User: How can a nanobody grip a patch where greasy side chains lie among charged ones and exposed backbone? The target is a SWIM-type domain-containing protein from Thermus.

Target: MPLKERLFQTLSKLEKAKALLGKVHPVAGMDGIFVVESEAQPGKRYLVDLEAETCTCPAYAQGKTRPCKHQVAVVLSLWLREKRERAQARTEARAAERPVA

Starting nanobody: QVQLQESGGGLVQAGGSLRLSCAASGHTSNIAIMGWFRQAPGKEREFVGAILWHGSSTSYADSVKDRFTISRDNAKNTVYLEMNNLKPEDTAVYYCAAAEELRGVTLSRSNFDYWGQGTQVTVSS

In silico complex, binder last:
């Protein structure tokens, strides 16, 4: 498959994962385990295990899509959190460098 | 439908150890997570610990952390609760539970769909 097609498929999956960002929730007490709300079936939720690299959604379970959009959404949510934390640390470092009046 | 059967309960002296088993039967391929709960006389059923059905990640209540261990044997569709350094406060009926999905982000009893009958654990001082 040509490079452009491979990258377009990746970008498309990222766009689908963006729609899920508000639906990703960490499971309290289980590191690396997340619940992702289904878009297609209200009330349905899928478990994503980052270490095992698994998801309970049908697309993943049947081998149709790996990684599935739910796994990508979990990783994207963590990546965005890291970006915010780095930005906050830079702001705090700059504030600490300012002279006291 | 999933059926759960606990075994291994009994009387043990404080400081002792006990292993509970929970055998699952029926449509177990849909299980996402297994848990252990307990209920002491006059108290509400409380979370003890949980394990992912298709993984190794576990969670434990603070009161049992470092003393209890949950493991799984997928070939036997069985989950175990190894309880060490038992205390009189651990006296309770222990329940195995299973969920096909988590409806929340906590491991509360309301998120579990299937329950066993319970097995009594009594820790004497």
């Amino acid at each position: 498959m040509p490079l452009k097609e491979r990258l377009f498929q990746t970008l498309s999956k990222l766009e689908k994962a963006k729609a899920l960002l508000g639906k990703v929730h960490p499971v309290a007490g289980m590191d690396g385990i997340f619940v992702v709300e289904s878009e297609a079936q209200p009330g349905k939720r899928y478990l994503v295990d980052l270490e095992a690299e698994t998801c309970t959604c049908p697309a993943y379970a049947q081998g149709k899509t790996r990684p599935c959009k739910h796994q990508v959404a979990v990783v994207l949510s963590l990546w965005l959190r890291e970006k915010r934390e780095r930005a906050q640390a830079r702001t705090e470092a700059r504030a600490a460098e300012r002279p006291v009046a | 439908q999933v059926q759960l059967q606990e075994s291994g309960g009994g009387l043990v002296q404080a400081g002792g150890s006990l292993r509970l088993s929970c055998a699952a039967s029926g449509h177990t391929s849909n299980i996402a997570i297994m848990g252990w709960f307990r209920q002491a006389p006059g108290k509400e059923r409380e979370f003890v610990g949980a394990i992912l059905w298709h993984g190794s990640s576990t969670s434990y209540a603070d009161s049992v952390k470092d003393r209890f261990t949950i493991s799984r044997d997928n070939a036997k569709n069985t989950v175990y609760l190894e309880m060490n350094n038992l205390k009189p406060e651990d006296t309770a009926v222990y329940y195995c539970a299973a969920a096909e999905e988590l409806r929340g982000v906590t491991l509360s009893r309301s998120n579990f769909d299937y329950w066993g009958q319970g097995t009594q654990v009594t820790v004497s001082s």

Reply: It has to cover the greasy parts without stranding polar groups. Initially, its CDR2 and CDR3 loops cover the target's Val27, Met30, Ile33, Val35 and Leu47, with polar contacts alongside. Numbering is sequential along each chain, not by an antibody scheme. All structures and outcomes here are computed, so experiments might disagree.

User: Is the I33M/R103E variant a stronger binder?

Reply: No, it is predicted to be weaker. Originally, CDR1's Ile33 touches the target's Met30, and the backbone of CDR3's Arg103 hydrogen-bonds to the target's Arg45. The variant has no reliable placement, and either swap could be responsible.

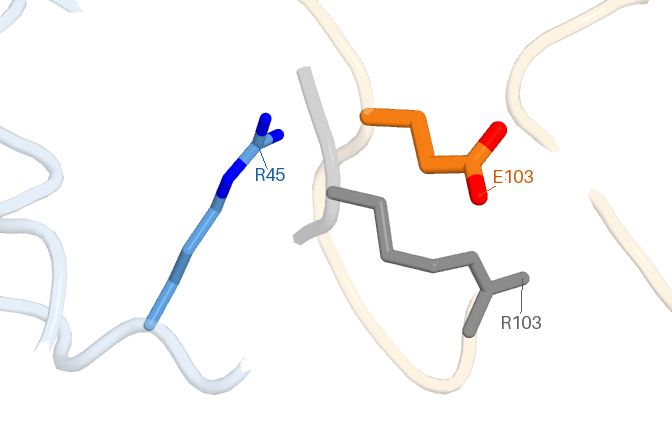
R103E beside the target's Arg45, with the old side chain gray, the new one orange and target residues blue. Only one of the repeated predictions is pictured each time, with dashes for its possible hydrogen bonds; the description keeps to bonds found in a majority of the models.

User: Is L52I/S57V stronger or weaker than the starting design?

Reply: Stronger, by prediction, so it becomes the current lead. In CDR2, Ile52 keeps leucine's contacts with the target's Met30 and Ile33 but trades Asp49 for Leu47. Val57 adds the target's Met30 to serine's contact with Ile33. Together they plausibly match this greasy surface better.

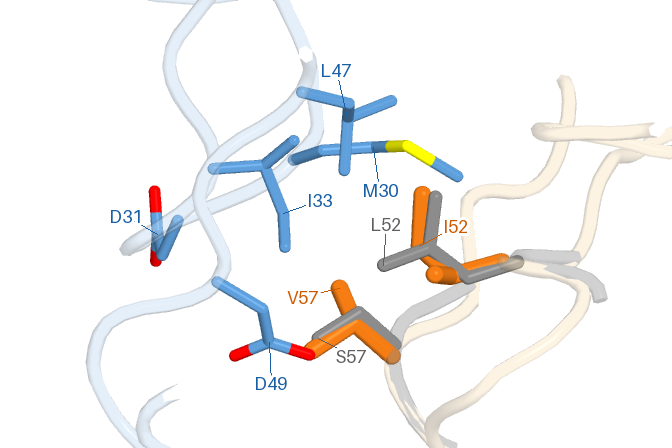
L52I/S57V with the target's Met30, Ile33, Leu47 and Asp49.

User: What is the net effect of V57G on the current lead?

Reply: No net effect is predicted, so valine stays. Its packing disappears, as does the salt bridge from the binder's Glu101 to the target's Lys44. New hydrogen bonds from the CDR2 backbone to the target's Asp49 and Thr54 may compensate.

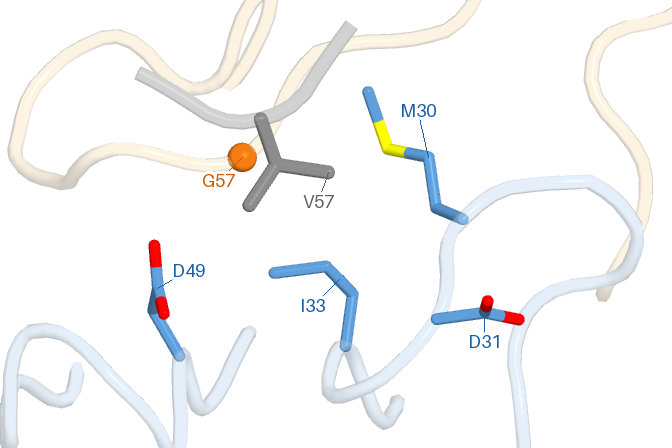
V57G with the target's Met30, Ile33 and Asp49.

User: After S59I/V105W, how well does the nanobody bind?

Reply: Far less well, the model suggests. The binder's Ser59 normally hydrogen-bonds to the target's Gly29 backbone, while its Val105 rests on the target's His25 and pairs backbones with Ala28. Losing the hydroxyl or adding a bulky ring could disrupt this, but the new pose is too uncertain to tell.

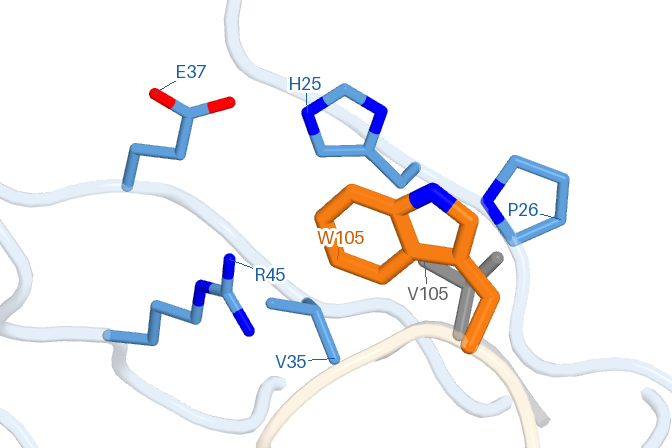
V105W with the target's His25, Pro26 and Val35.

User: Which way does T58L move binding?

Reply: Downward, in the prediction. CDR2's Thr58 only grazes the target's Gly29 and Met30, and the leucine variant has no dependable pose. The contacts don't explain the loss.

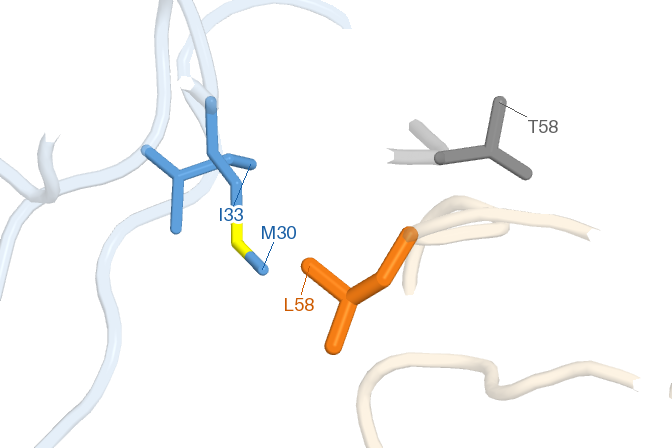
T58L near the target's Met30 and Ile33.

User: Is V57R likely to strengthen binding?

Reply: No, it is expected to weaken it. Arginine forms a salt bridge with the target's Glu51 and a hydrogen bond to its Asp31 backbone, but gives up valine's contact with Met30. Since glycine is tolerated here, the cost may lie in accommodating a long, charged side chain.

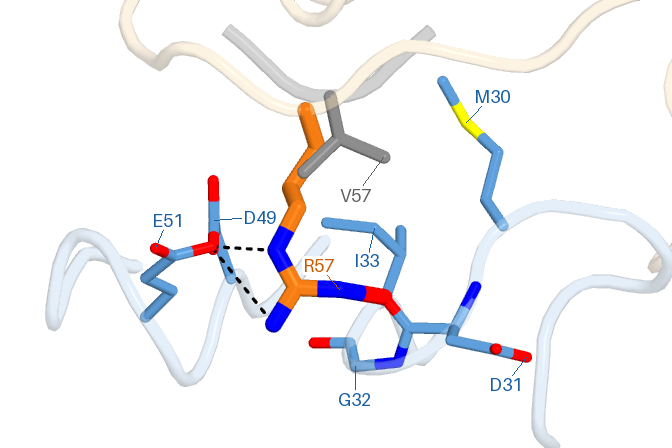
V57R with the target's Met30, Asp31 and Glu51.

User: Does H54F/S59T make a stronger binder?

Reply: No, the prediction is weaker, with no settled pose. CDR2's His54 has no lasting target contact to lose. Threonine keeps a hydroxyl at binder position 59, but its extra methyl might crowd the target's Gly29 loop. Neither swap can be singled out.

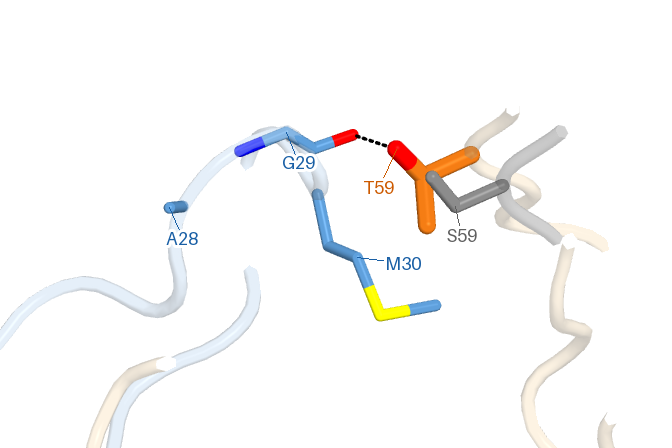
S59T with the target's Ala28, Gly29 and Met30.

User: Which describes S56R/V105T, stronger than the current lead or weaker?

Reply: Stronger in the model, and both swaps carry forward. Where CDR2's Ser56 has no regular partner, arginine forms a salt bridge with the target's Glu51. Thr105, shaped like valine, preserves the contacts with the target's His25 and Ala28. The bridge is the visible gain, though threonine may contribute.

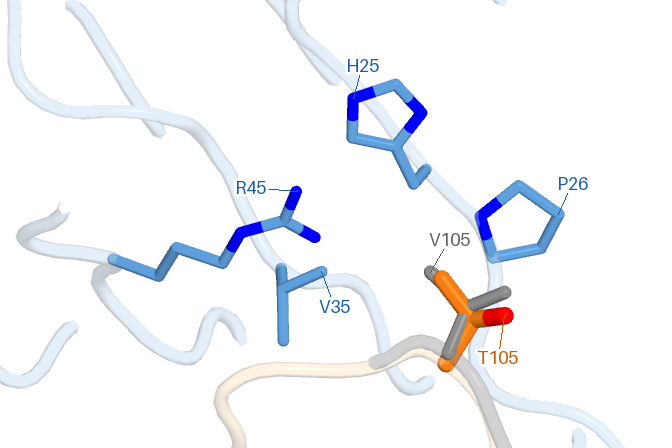
V105T with the target's His25, Pro26, Val35 and Arg45.

User: What does V57A/L107Y do to binding overall?

Reply: It brings a predicted net loss. Ala57 retains valine's partners. CDR3's Tyr107 keeps leucine's contact with the target's Met30, reaches Val27 and hydrogen-bonds to the Ala28 backbone. However, the binder's Ser59 loses its hydrogen bond and its Ile33 leaves the target's Leu47, so the ring may displace neighbours.

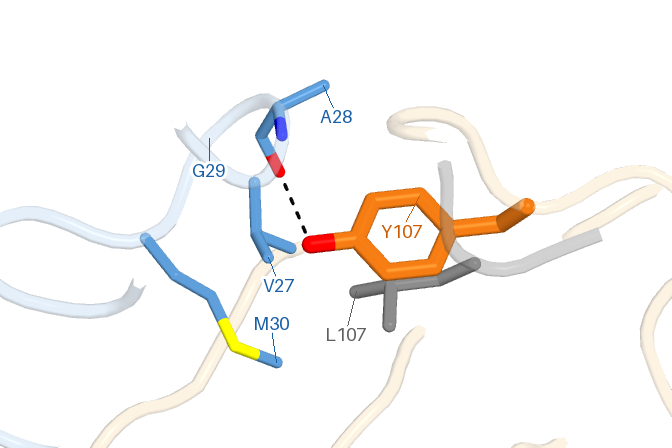
L107Y with the target's Val27, Ala28 and Met30.

User: How well does the nanobody bind after R56S/R103D?

Reply: Probably less well than before, going by the model. Asp103 keeps arginine's backbone hydrogen bond to the target's Arg45, but Ser56 cannot form the salt bridge to the target's Glu51. That loss is a plausible cause, though the charge reversal could also matter.

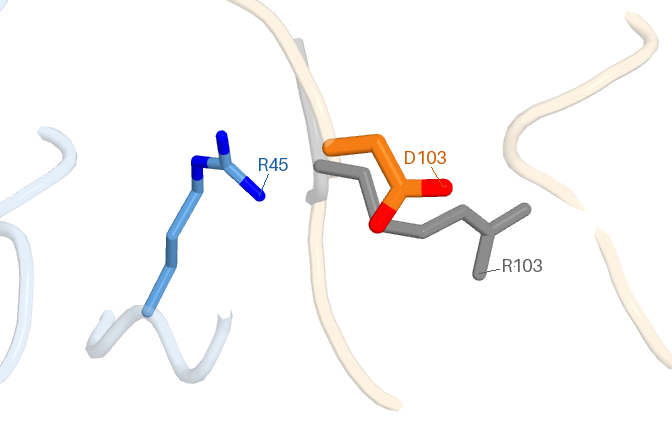
R103D beside the target's Arg45.

User: In which direction does A32D shift binding?

Reply: Upward, as computed, making this the current lead. CDR1's Ala32 only brushes the target's Leu47 and Thr56, whereas aspartate rests against Leu47. Small packing contacts shift elsewhere, but no new salt bridge appears, so the contacts hardly explain why an acid helps.

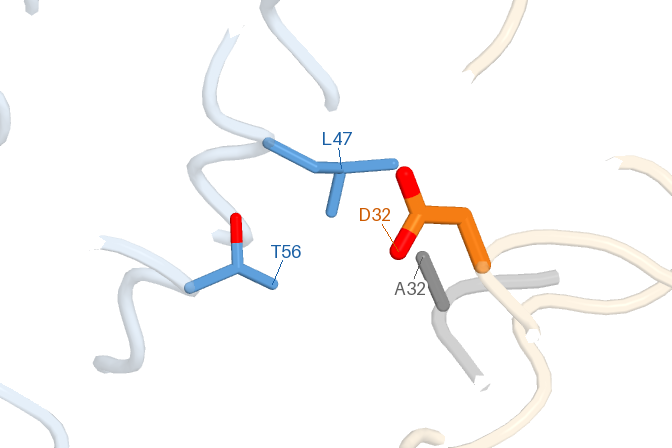
A32D with the target's Leu47 and Thr56.

User: Should I52L/G55F strengthen binding?

Reply: No, it is predicted to weaken it greatly, leaving no trustworthy pose. Leucine at binder position 52 already fits in the starting design, so suspicion falls more on Phe55. It replaces a CDR2 glycine skimming the target's Asp49, where a ring may lack room.

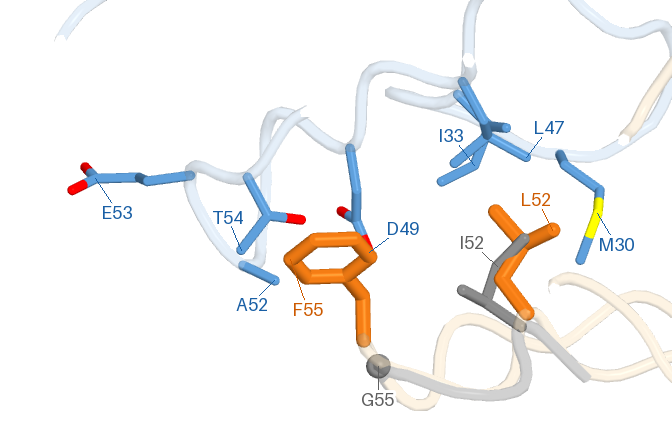
I52L/G55F laid onto the earlier design's pose, with the target's Met30, Ile33, Asp49 and Ala52.

User: Is the L102F variant a stronger binder?

Reply: Yes, it is predicted to be stronger and becomes the current lead. By this stage CDR3's Leu102 rests only on the target's Val27, while phenylalanine spans Val27, Val35 and Leu47. The broader ring seems to cover this hydrophobic strand surface more fully.

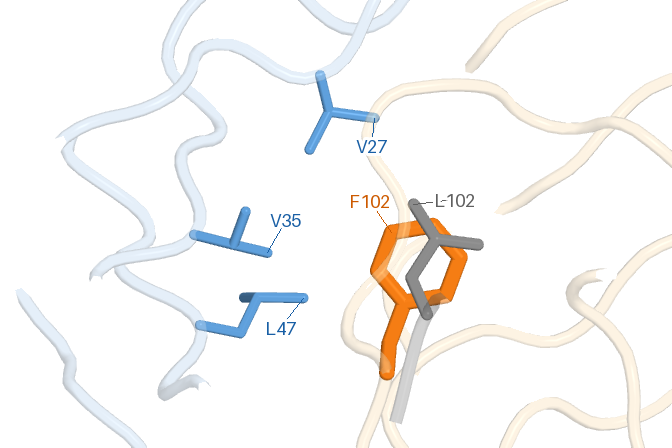
L102F with the target's Val27, Val35 and Leu47.

User: Is G55D/G104N better described as stronger or weaker?

Reply: Much weaker, by prediction, and its placement is uncertain. The binder's Gly55 lies near the target's Asp49 and Ala52, and its Gly104 near Val27 and Val35. Aspartate could repel that acid or strain the loop, while asparagine puts a polar group beside greasy residues.

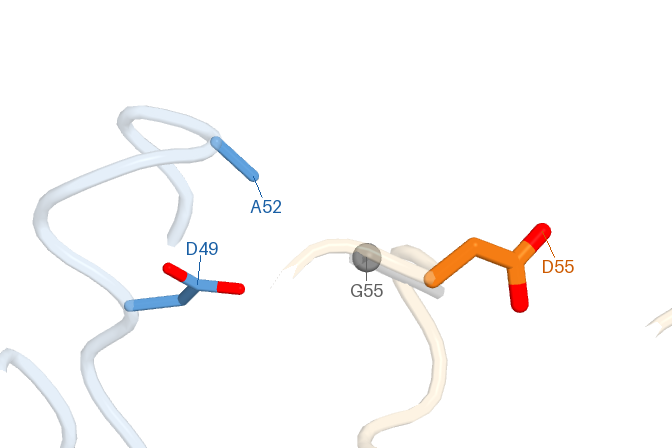
G55D laid onto the earlier design's pose, with the target's Asp49 and Ala52.

User: What is the net effect of L107S?

Reply: A large computed loss. The binder's Leu107 covers the target's Met30, while serine finds no stable contact. The binder's Thr106 takes up Met30, but its Phe102 slips off the target's Val35 and Leu47, suggesting that leucine also helps position CDR3.

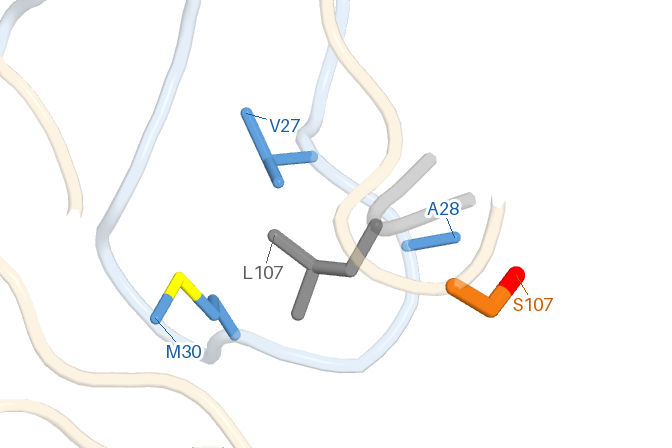
L107S with the target's Val27, Ala28 and Met30.

User: After I52K/G104M, how well does it bind?

Reply: About as well as before, the model indicates, so neither swap is kept. Lys52 leaves the target's Met30 but lies along Ile33 and Leu47 and forms a salt bridge with Asp49. Met104, like glycine, makes only glancing contact. The binder's Glu101 loses its salt bridge, so gains and losses may cancel.

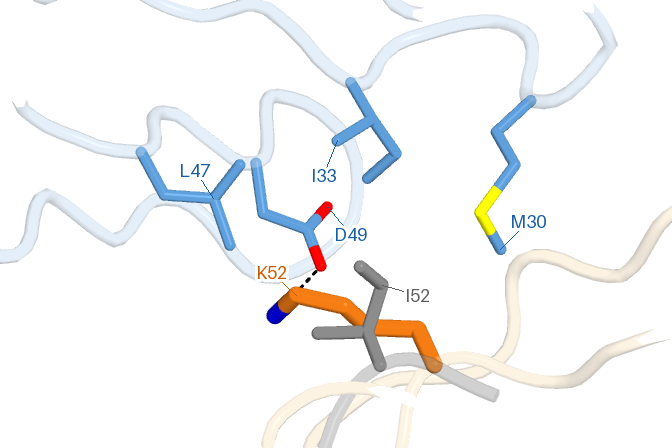
I52K with the target's Met30, Ile33, Leu47 and Asp49.

User: Which design is best overall?

Reply: The one carrying A32D/L52I/S56R/S57V/L102F/V105T. It is predicted to bind far better than the start, with a confidently modelled interface.

Final nanobody: QVQLQESGGGLVQAGGSLRLSCAASGHTSNIDIMGWFRQAPGKEREFVGAIIWHGRVTSYADSVKDRFTISRDNAKNTVYLEMNNLKPEDTAVYYCAAAEEFRGTTLSRSNFDYWGQGTQVTVSS

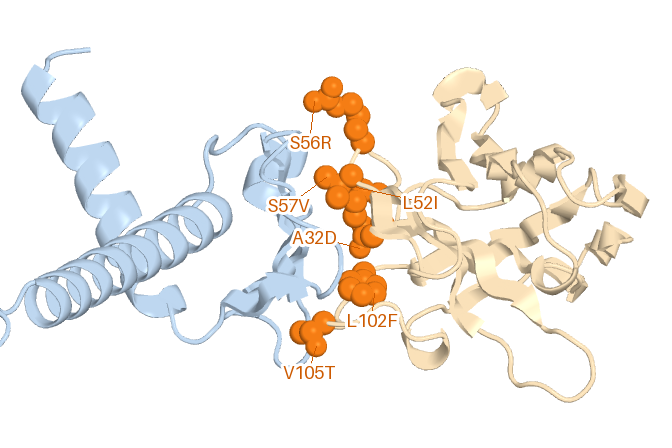
The final complex, target pale blue and binder pale orange, with side chains that differ from the start as orange spheres.

User: What does this target want from a binder?

Reply: The predictions favor a hydrophobic centre: binder Phe102 over the target's Val27, Val35 and Leu47, binder Leu107 on Met30, and compact Ile52 and Val57 against the target's Met30 and Ile33. Binder positions 52 and 57 allow alternatives when polar contacts compensate.

Around that centre, they favor salt bridges from binder Arg56 to target Glu51 and from binder Glu101 to target Lys44. Hydrogen bonds tie the binder's Ser59 hydroxyl to the target's Gly29, and the backbones of its Arg103 and Thr105 to the target's Arg45 and Ala28. Binder Asp32 is also preferred, for unclear reasons.

On the binder, they argue against serine at 107, arginine at 57 and leucine at 58. More tentatively, since these swaps come only in pairs, avoid replacing Gly55 or Ser59, putting an acid at 103, or placing large rings at 105 or 107.